Designing a nanobody against the gene 61 protein of a Mycobacterium phage

The target is the gene 61 protein: MRRVLITGSRVWKDRTTVWDALADELHRSPYGLVVVHGGARGADDIADRWAWGMRQEGFNVTPELHRADWEWHGKKAGVLRNIEMVRAGADVCLAFPLGRSVGTRHCMREAQKAGIPVINFGDKP

The starting nanobody, numbered sequentially along its chain: QLQLVESGGGLVQAGGSMRLSCAASRNAYRIIMGWHRQAPGKQRELVAKIIADVAIYADSVKGRFTISRDNTKNTVYLQMNSLKVEDTAVYYCAAYNFGGDEYYWGQGTQVTVSS

Here is the predicted structure of the unmutated complex.
Amino acid sequence: MRRVLITGSRVWKDRTTVWDALADELHRSPYGLVVVHGGARGADDIADRWAWGMRQEGFNVTPELHRADWEWHGKKAGVLRNIEMVRAGADVCLAFPLGRSVGTRHCMREAQKAGIPVINFGDKP
Amino acid sequence: QLQLVESGGGLVQAGGSMRLSCAASRNAYRIIMGWHRQAPGKQRELVAKIIADVAIYADSVKGRFTISRDNTKNTVYLQMNSLKVEDTAVYYCAAYNFGGDEYYWGQGTQVTVSS
């Protein structure tokens, strides 16, 4: 199955941009999609809802959630979760940064270092 | 609002073929679109649905019906072959709304299969 890593702003609102990007990945996924995300608000939640809607409608789409462990890791939990998601592997990273989006841009850099193509649908650096 | 307009229905003999068309008022490639049908006295049932190039069919039509699309026209097609009297129904084009968890429906087109 094709693995699509989602990273983006917790205040991302534009559902259509996220859903269109995900639908476009179906063309390259004859055996189905895994939507990998961190369980945050914004872009992650929008992608998660799309994945569940697709699954409810009978398509081979699976959400894969990687929650940050804020209780155990504190302020570093987001960074560690990003590293974990990238190490789990993905065929592409779809990014939805707004403004500084420090966590999102960190995930983008980790994906690039791992050789995962990154497509930026949000603000430029 | 997404608008859906069906065409192509009519009368056909059993064993025959017919193609239905559904024109969408905007981008049909990236949403779930499909066909449902309702025979007299029966509940509306799924026939086929498609998003991008991925399609799902009801068991009763597998091998006989093919759903397809022409993205240049925002149009989805249902090719119906080896038609049976049991395929007689009003056929509705539908689009799934991820935001509202509900379908948008066309007005329907009658397909009548005579023996």

All structures and binding effects described here come from computation rather than measurement.

The first variant carries K49N and I51L, and the predicted outcome is essentially no change in affinity. In CDR2, N49 replaces lysine's salt bridge to target E57 with a hydrogen bond, and keeps the bond to that residue's backbone. L51 stays on target M54 but trades L26 and F59 for W50. Neither edit is kept.

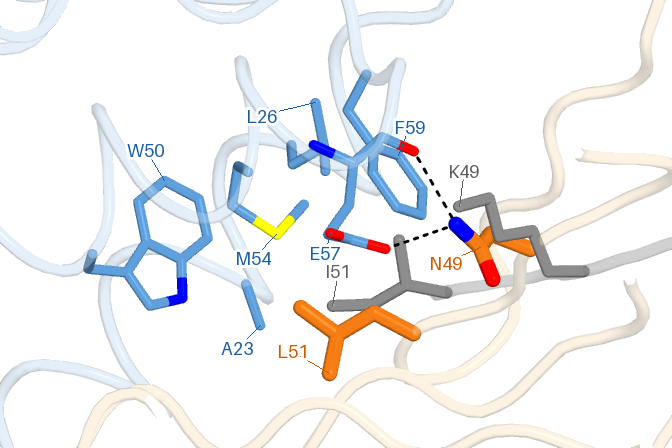
I51L and K49N near target W50, M54, E57 and F59, with old side chains gray, new ones orange and target residues blue. Each close-up shows one of several predicted models, with close polar atoms joined by dashes; a bond that most other predictions lack is treated as absent in the text.

In predicted binding, I51A, V54H, F98V and G99V together make the binder superior to the starting design. A51 retains only target F59, but H54 reaches beyond F59 to target L26, P30 and Y31, and hydrogen-bonds to the S29 backbone, which valine's side chain cannot do. In CDR3, V98 keeps phenylalanine's partners and V99 settles against target W19. Wider coverage plausibly explains the gain, though no single edit can be credited. This becomes the working design.

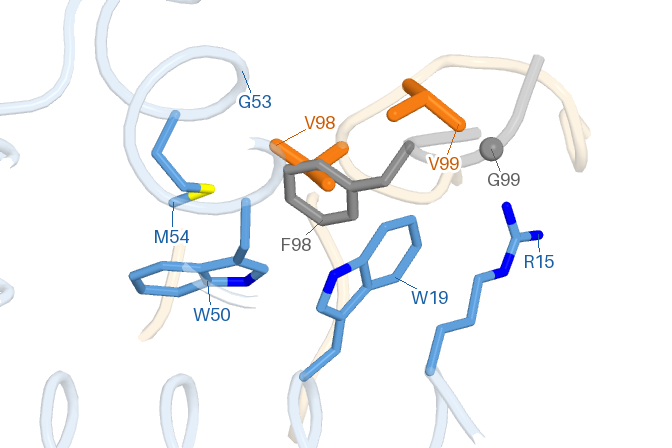
F98V and G99V beside target R15, W19, W50 and M54.

Placed in the working design, R30H, H54V, I56Y and V98Y are predicted to be strongly unfavorable to binding. In CDR1, H30 lacks arginine's salt bridges to target D20 and D24. V54 gives up the target loop from S29 to Y31, and Y56 loses isoleucine's hold on target G58 and F59. These losses probably add up, and the edits are dropped.

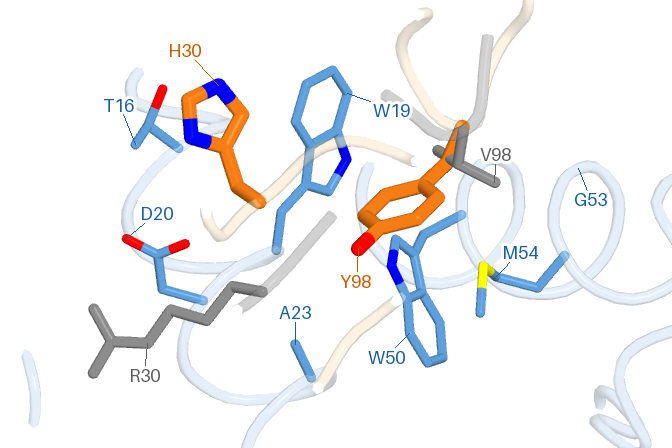
V98Y and R30H with target W19, D20, W50 and M54.

R30N with D101E is expected to leave affinity lower. N30 hydrogen-bonds to target D20, but the salt bridges to D20 and D24 are gone, and binder Y29 leaves target H27. The longer E101 bridges to target R49 as well as R15, apparently without making up the difference. The working design stands.

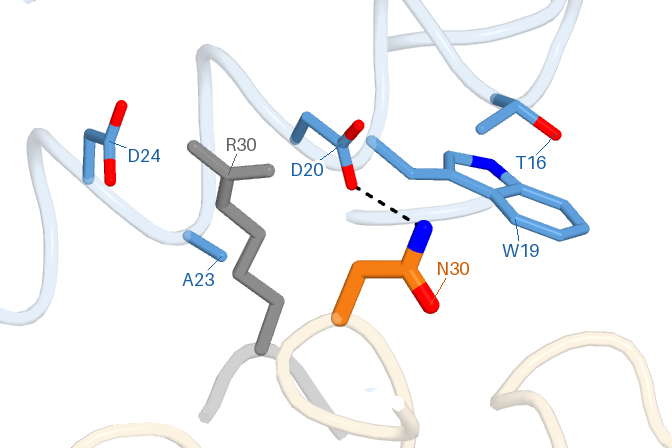
R30N beside target W19, D20 and D24.

For Y29K with Y96L, the predicted outcome is a loss of affinity. K29 leaves target H27 for a salt bridge with D24, while binder R30 loses its own bridge to that aspartate, so the adjacent positive charges may be competing. In CDR3, L96 still touches target E57 but has no hydroxyl to hydrogen-bond with it. Either edit could be responsible, and both are set aside.

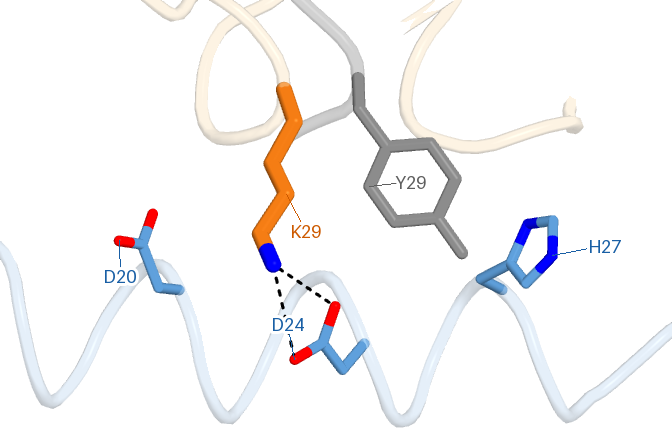
Y29K with target D20, D24 and H27.

In modelled binding, R30G with G100D makes the binder slightly superior to the working design. G30 gives up arginine's salt bridges, but its backbone hydrogen-bonds to target D20 and W50, and binder N27 also bonds to D20. The loop may sit closer without the long side chain. Position 100, previously without a steady partner, now forms a salt bridge with target R15. Both edits are carried forward.

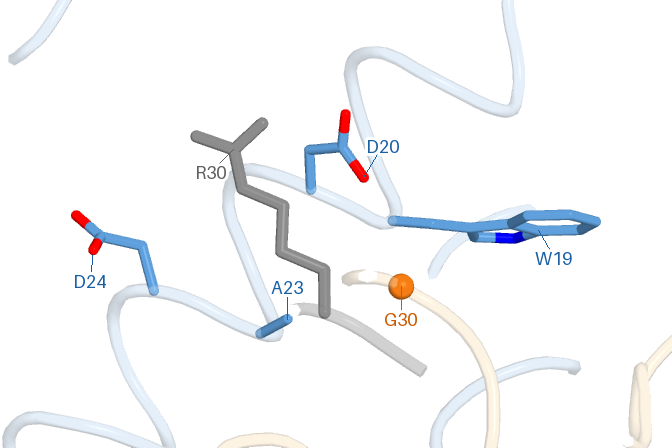
R30G near target W19, D20, A23 and D24.

The combination Y29S, G30V, I56S and N97Y is computed to be highly unfavorable to binding. Beforehand, Y29 rests on target A23 and D24, G30 bonds to target D20 and W50, I56 covers target G58 and F59, and N97 lies against target W19. The variant cannot be placed reliably on the target, so its contacts offer no explanation. It is discarded.

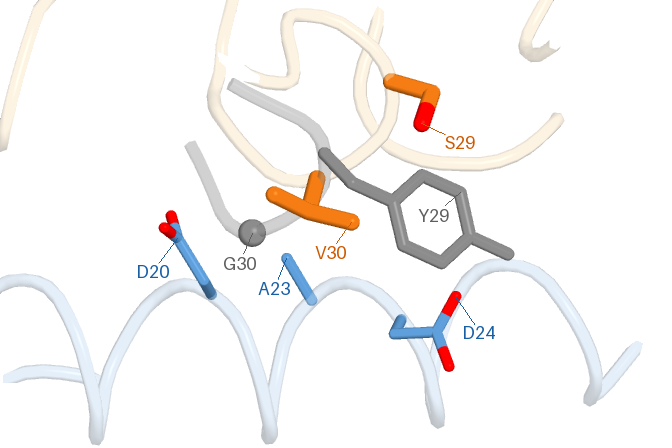
G30V and Y29S near target D20, A23 and D24, with the old binder laid onto the new pose.

A51Y with A52V leaves predicted affinity about where it was. Tyrosine extends alanine's contacts with target M54 and F59 to A23, L26 and W50, hydrogen-bonding to the last. V52 exchanges target L26 for A23. Meanwhile, binder N27 and G30 lose their bonds to target D20 and W50 respectively, so CDR1 may be paying for what CDR2 gains. Neither edit is kept.

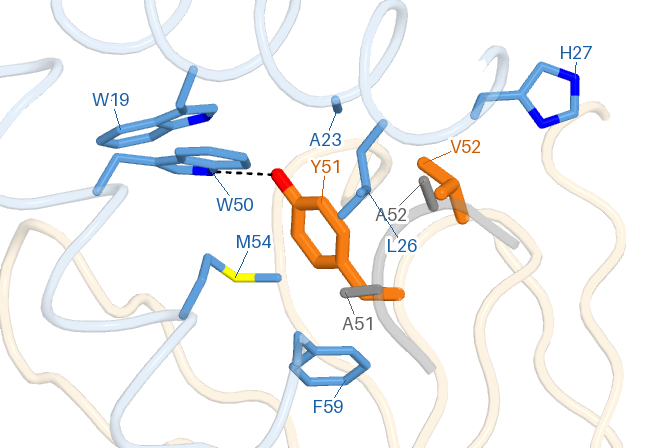
A51Y and A52V among target A23, L26, H27, W50 and F59.

For Y29R with A51Y, the prediction is a loss of affinity. R29 replaces tyrosine's packing with a salt bridge to target D24, and Y51 makes the same broad contacts as before. However, binder G30 loses its backbone bonds to target D20 and W50, and binder N27 also releases D20. Those bonds seem to be worth more than the added contacts. The working design is unchanged.

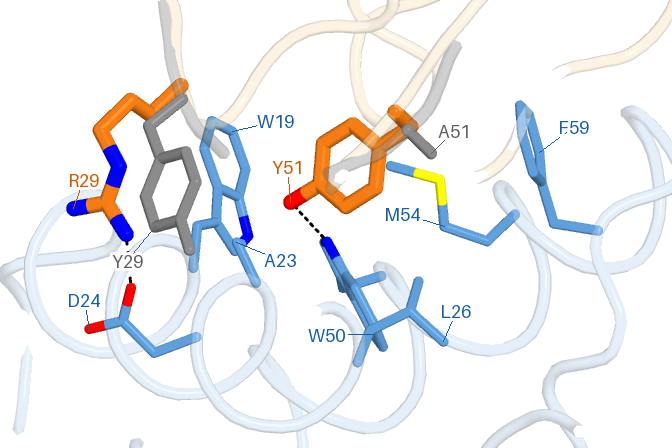
A51Y and Y29R with target A23, D24, W50 and M54.

In computed binding, D53S with Y96V puts the binder on par with the working design. S53 stays against target H27, bonding to its backbone instead of its side chain. V96 no longer reaches target E57, but binder V98 picks up that contact, which may compensate. The edits are not carried forward.

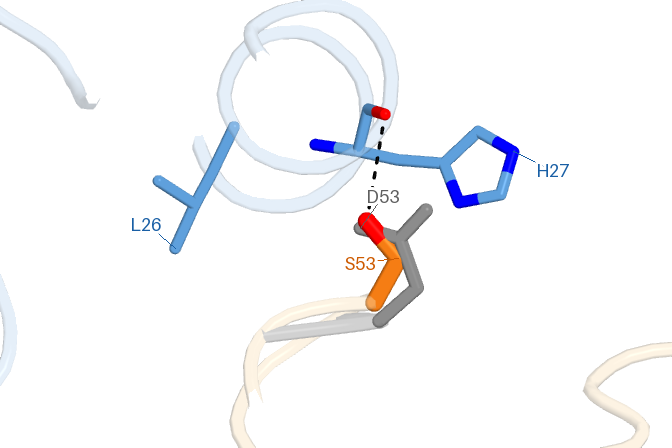
D53S beside target L26 and H27.

Placed in the working design, Y29K and D53N are predicted to favor binding. K29 lies along target D20 and D24 and forms a salt bridge with D24, which tyrosine could not supply. N53 moves its hydrogen bond to the backbone of target H27, as serine did. Y29K fared worse earlier, when it came with Y96L and sat beside binder R30, so its value may depend on its company, though no variant isolates it. Both edits join the working design.

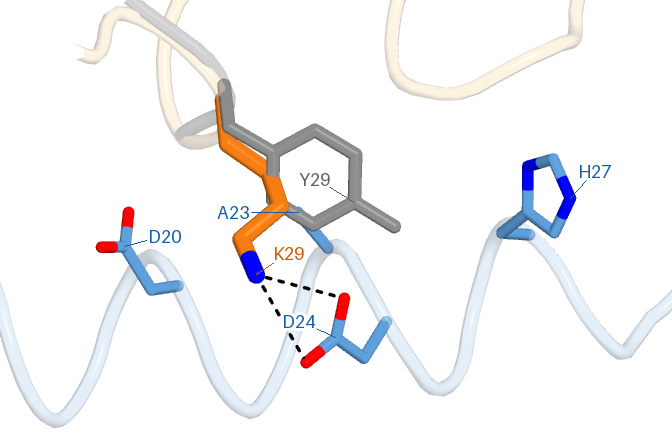
Y29K near target D20, A23, D24 and H27.

Together, K29R, A52V, N53D and N97D are expected to leave affinity lower. R29 forms salt bridges with target D20 as well as D24, V52 adds target A23, and D53 returns its bond to the side chain of target H27. D97 trades packing against target W19 for a salt bridge with R15. These reasonable-looking contacts do not explain the decline, and the edits are dropped.

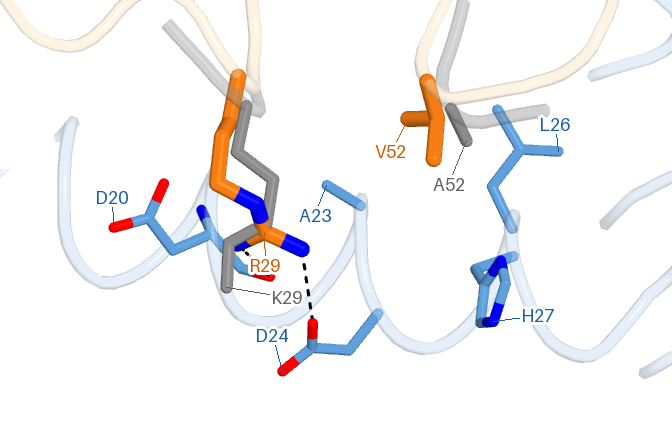
K29R and A52V with target D20, D24, L26 and H27.

For K29Y with G30N, the predicted outcome is no appreciable change in affinity. Y29 swaps the salt bridge with target D24 for packing and a hydrogen bond at H27. N30 keeps the backbone bond to target W50, bonds to D20 through its side chain and touches W19, while binder N27 lets go of D20. This looks like an even exchange, and the working design stays.

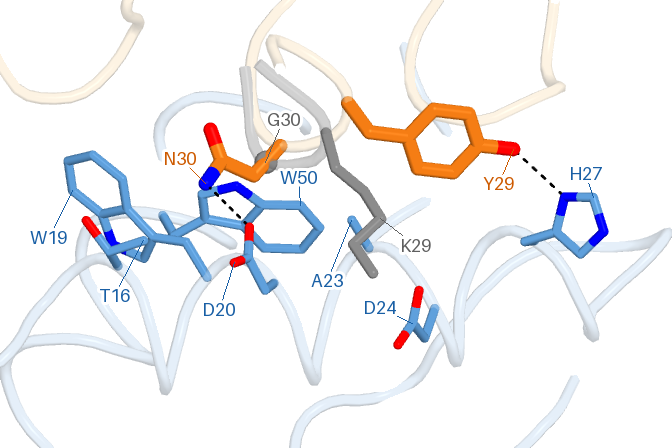
G30N and K29Y among target W19, D20, D24, H27 and W50.

K49W with A52W is modelled as very unfavorable to binding. The edits remove a lysine that pairs with target E57 and an alanine tucked against target L26 and H27. No trustworthy pose emerges, so crowding by the large indole rings is only a guess. Neither edit is kept.

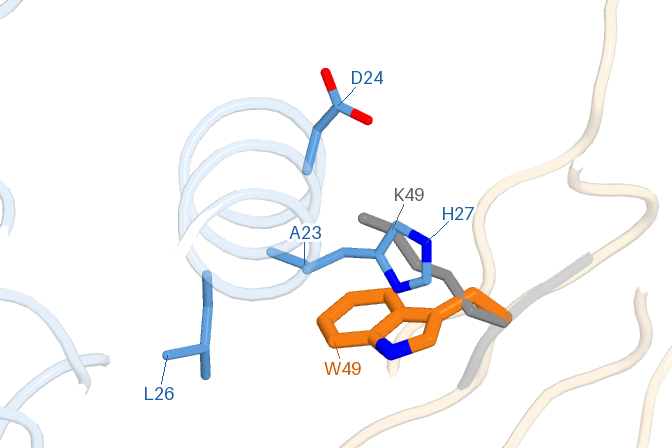
K49W with target A23, D24, L26 and H27, the old binder overlaid on the new pose.

I31Y with N97D leaves computed affinity much where it was. In CDR1, Y31 reaches target W19, whereas isoleucine had no lasting contact. D97 gains a salt bridge with target R15 while staying against W19. The added contacts bring no evident benefit, perhaps because binder D100 already engages that arginine. The edits are left out.

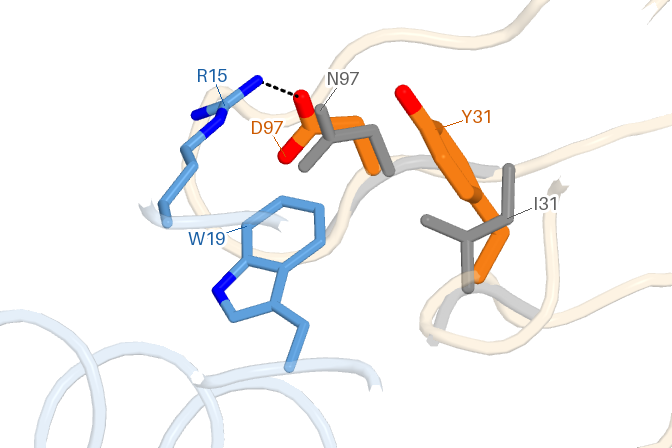
N97D and I31Y beside target R15 and W19.

The best design overall carries Y29K, R30G, I51A, D53N, V54H, F98V, G99V and G100D, and is predicted to bind far better than the start.

Its sequence is: QLQLVESGGGLVQAGGSMRLSCAASRNAKGIIMGWHRQAPGKQRELVAKIAANHAIYADSVKGRFTISRDNTKNTVYLQMNSLKVEDTAVYYCAAYNVVDDEYYWGQGTQVTVSS

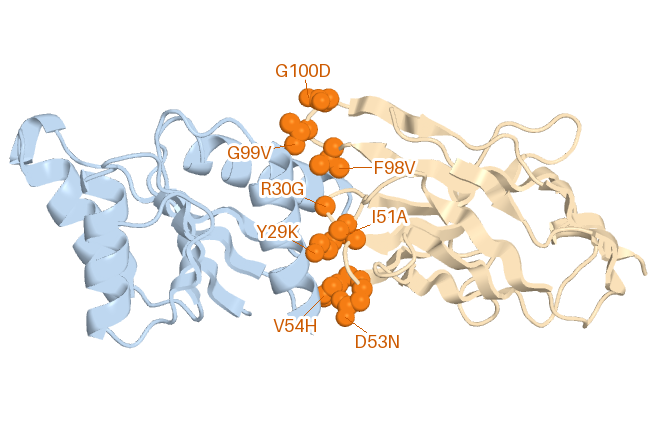
The whole final complex, with the target pale blue, the binder pale orange and side chains that differ from the start as orange spheres.

Against this target, the predictions favor a CDR1 that offers polar partners to target D20, D24 and W50. Binder N27, K29 and the backbone of G30 supply them, and Y29 paired with N30 does about as well. In CDR2, they favor alanines at 51 and 52, asparagine at 53 against target H27, and histidine at 54 reaching the target loop at S29 and P30. Hydrophobic binder I32 and I56 cover target F59, while binder K49 pairs with target E57. In CDR3, they favor compact valines at 98 and 99 near target W19, W50 and G53, and an acidic residue at 100 facing target R15. Because the edits came in groups, these preferences belong to combinations.

The predictions argue against tryptophans at 49 and 52 together, and against combinations that strip away the contacts of binder H54 and I56 or the backbone bonds of G30. Variants with extra bulk at 51 or 52, or another salt bridge from 97, bring no predicted gain even when they add contacts.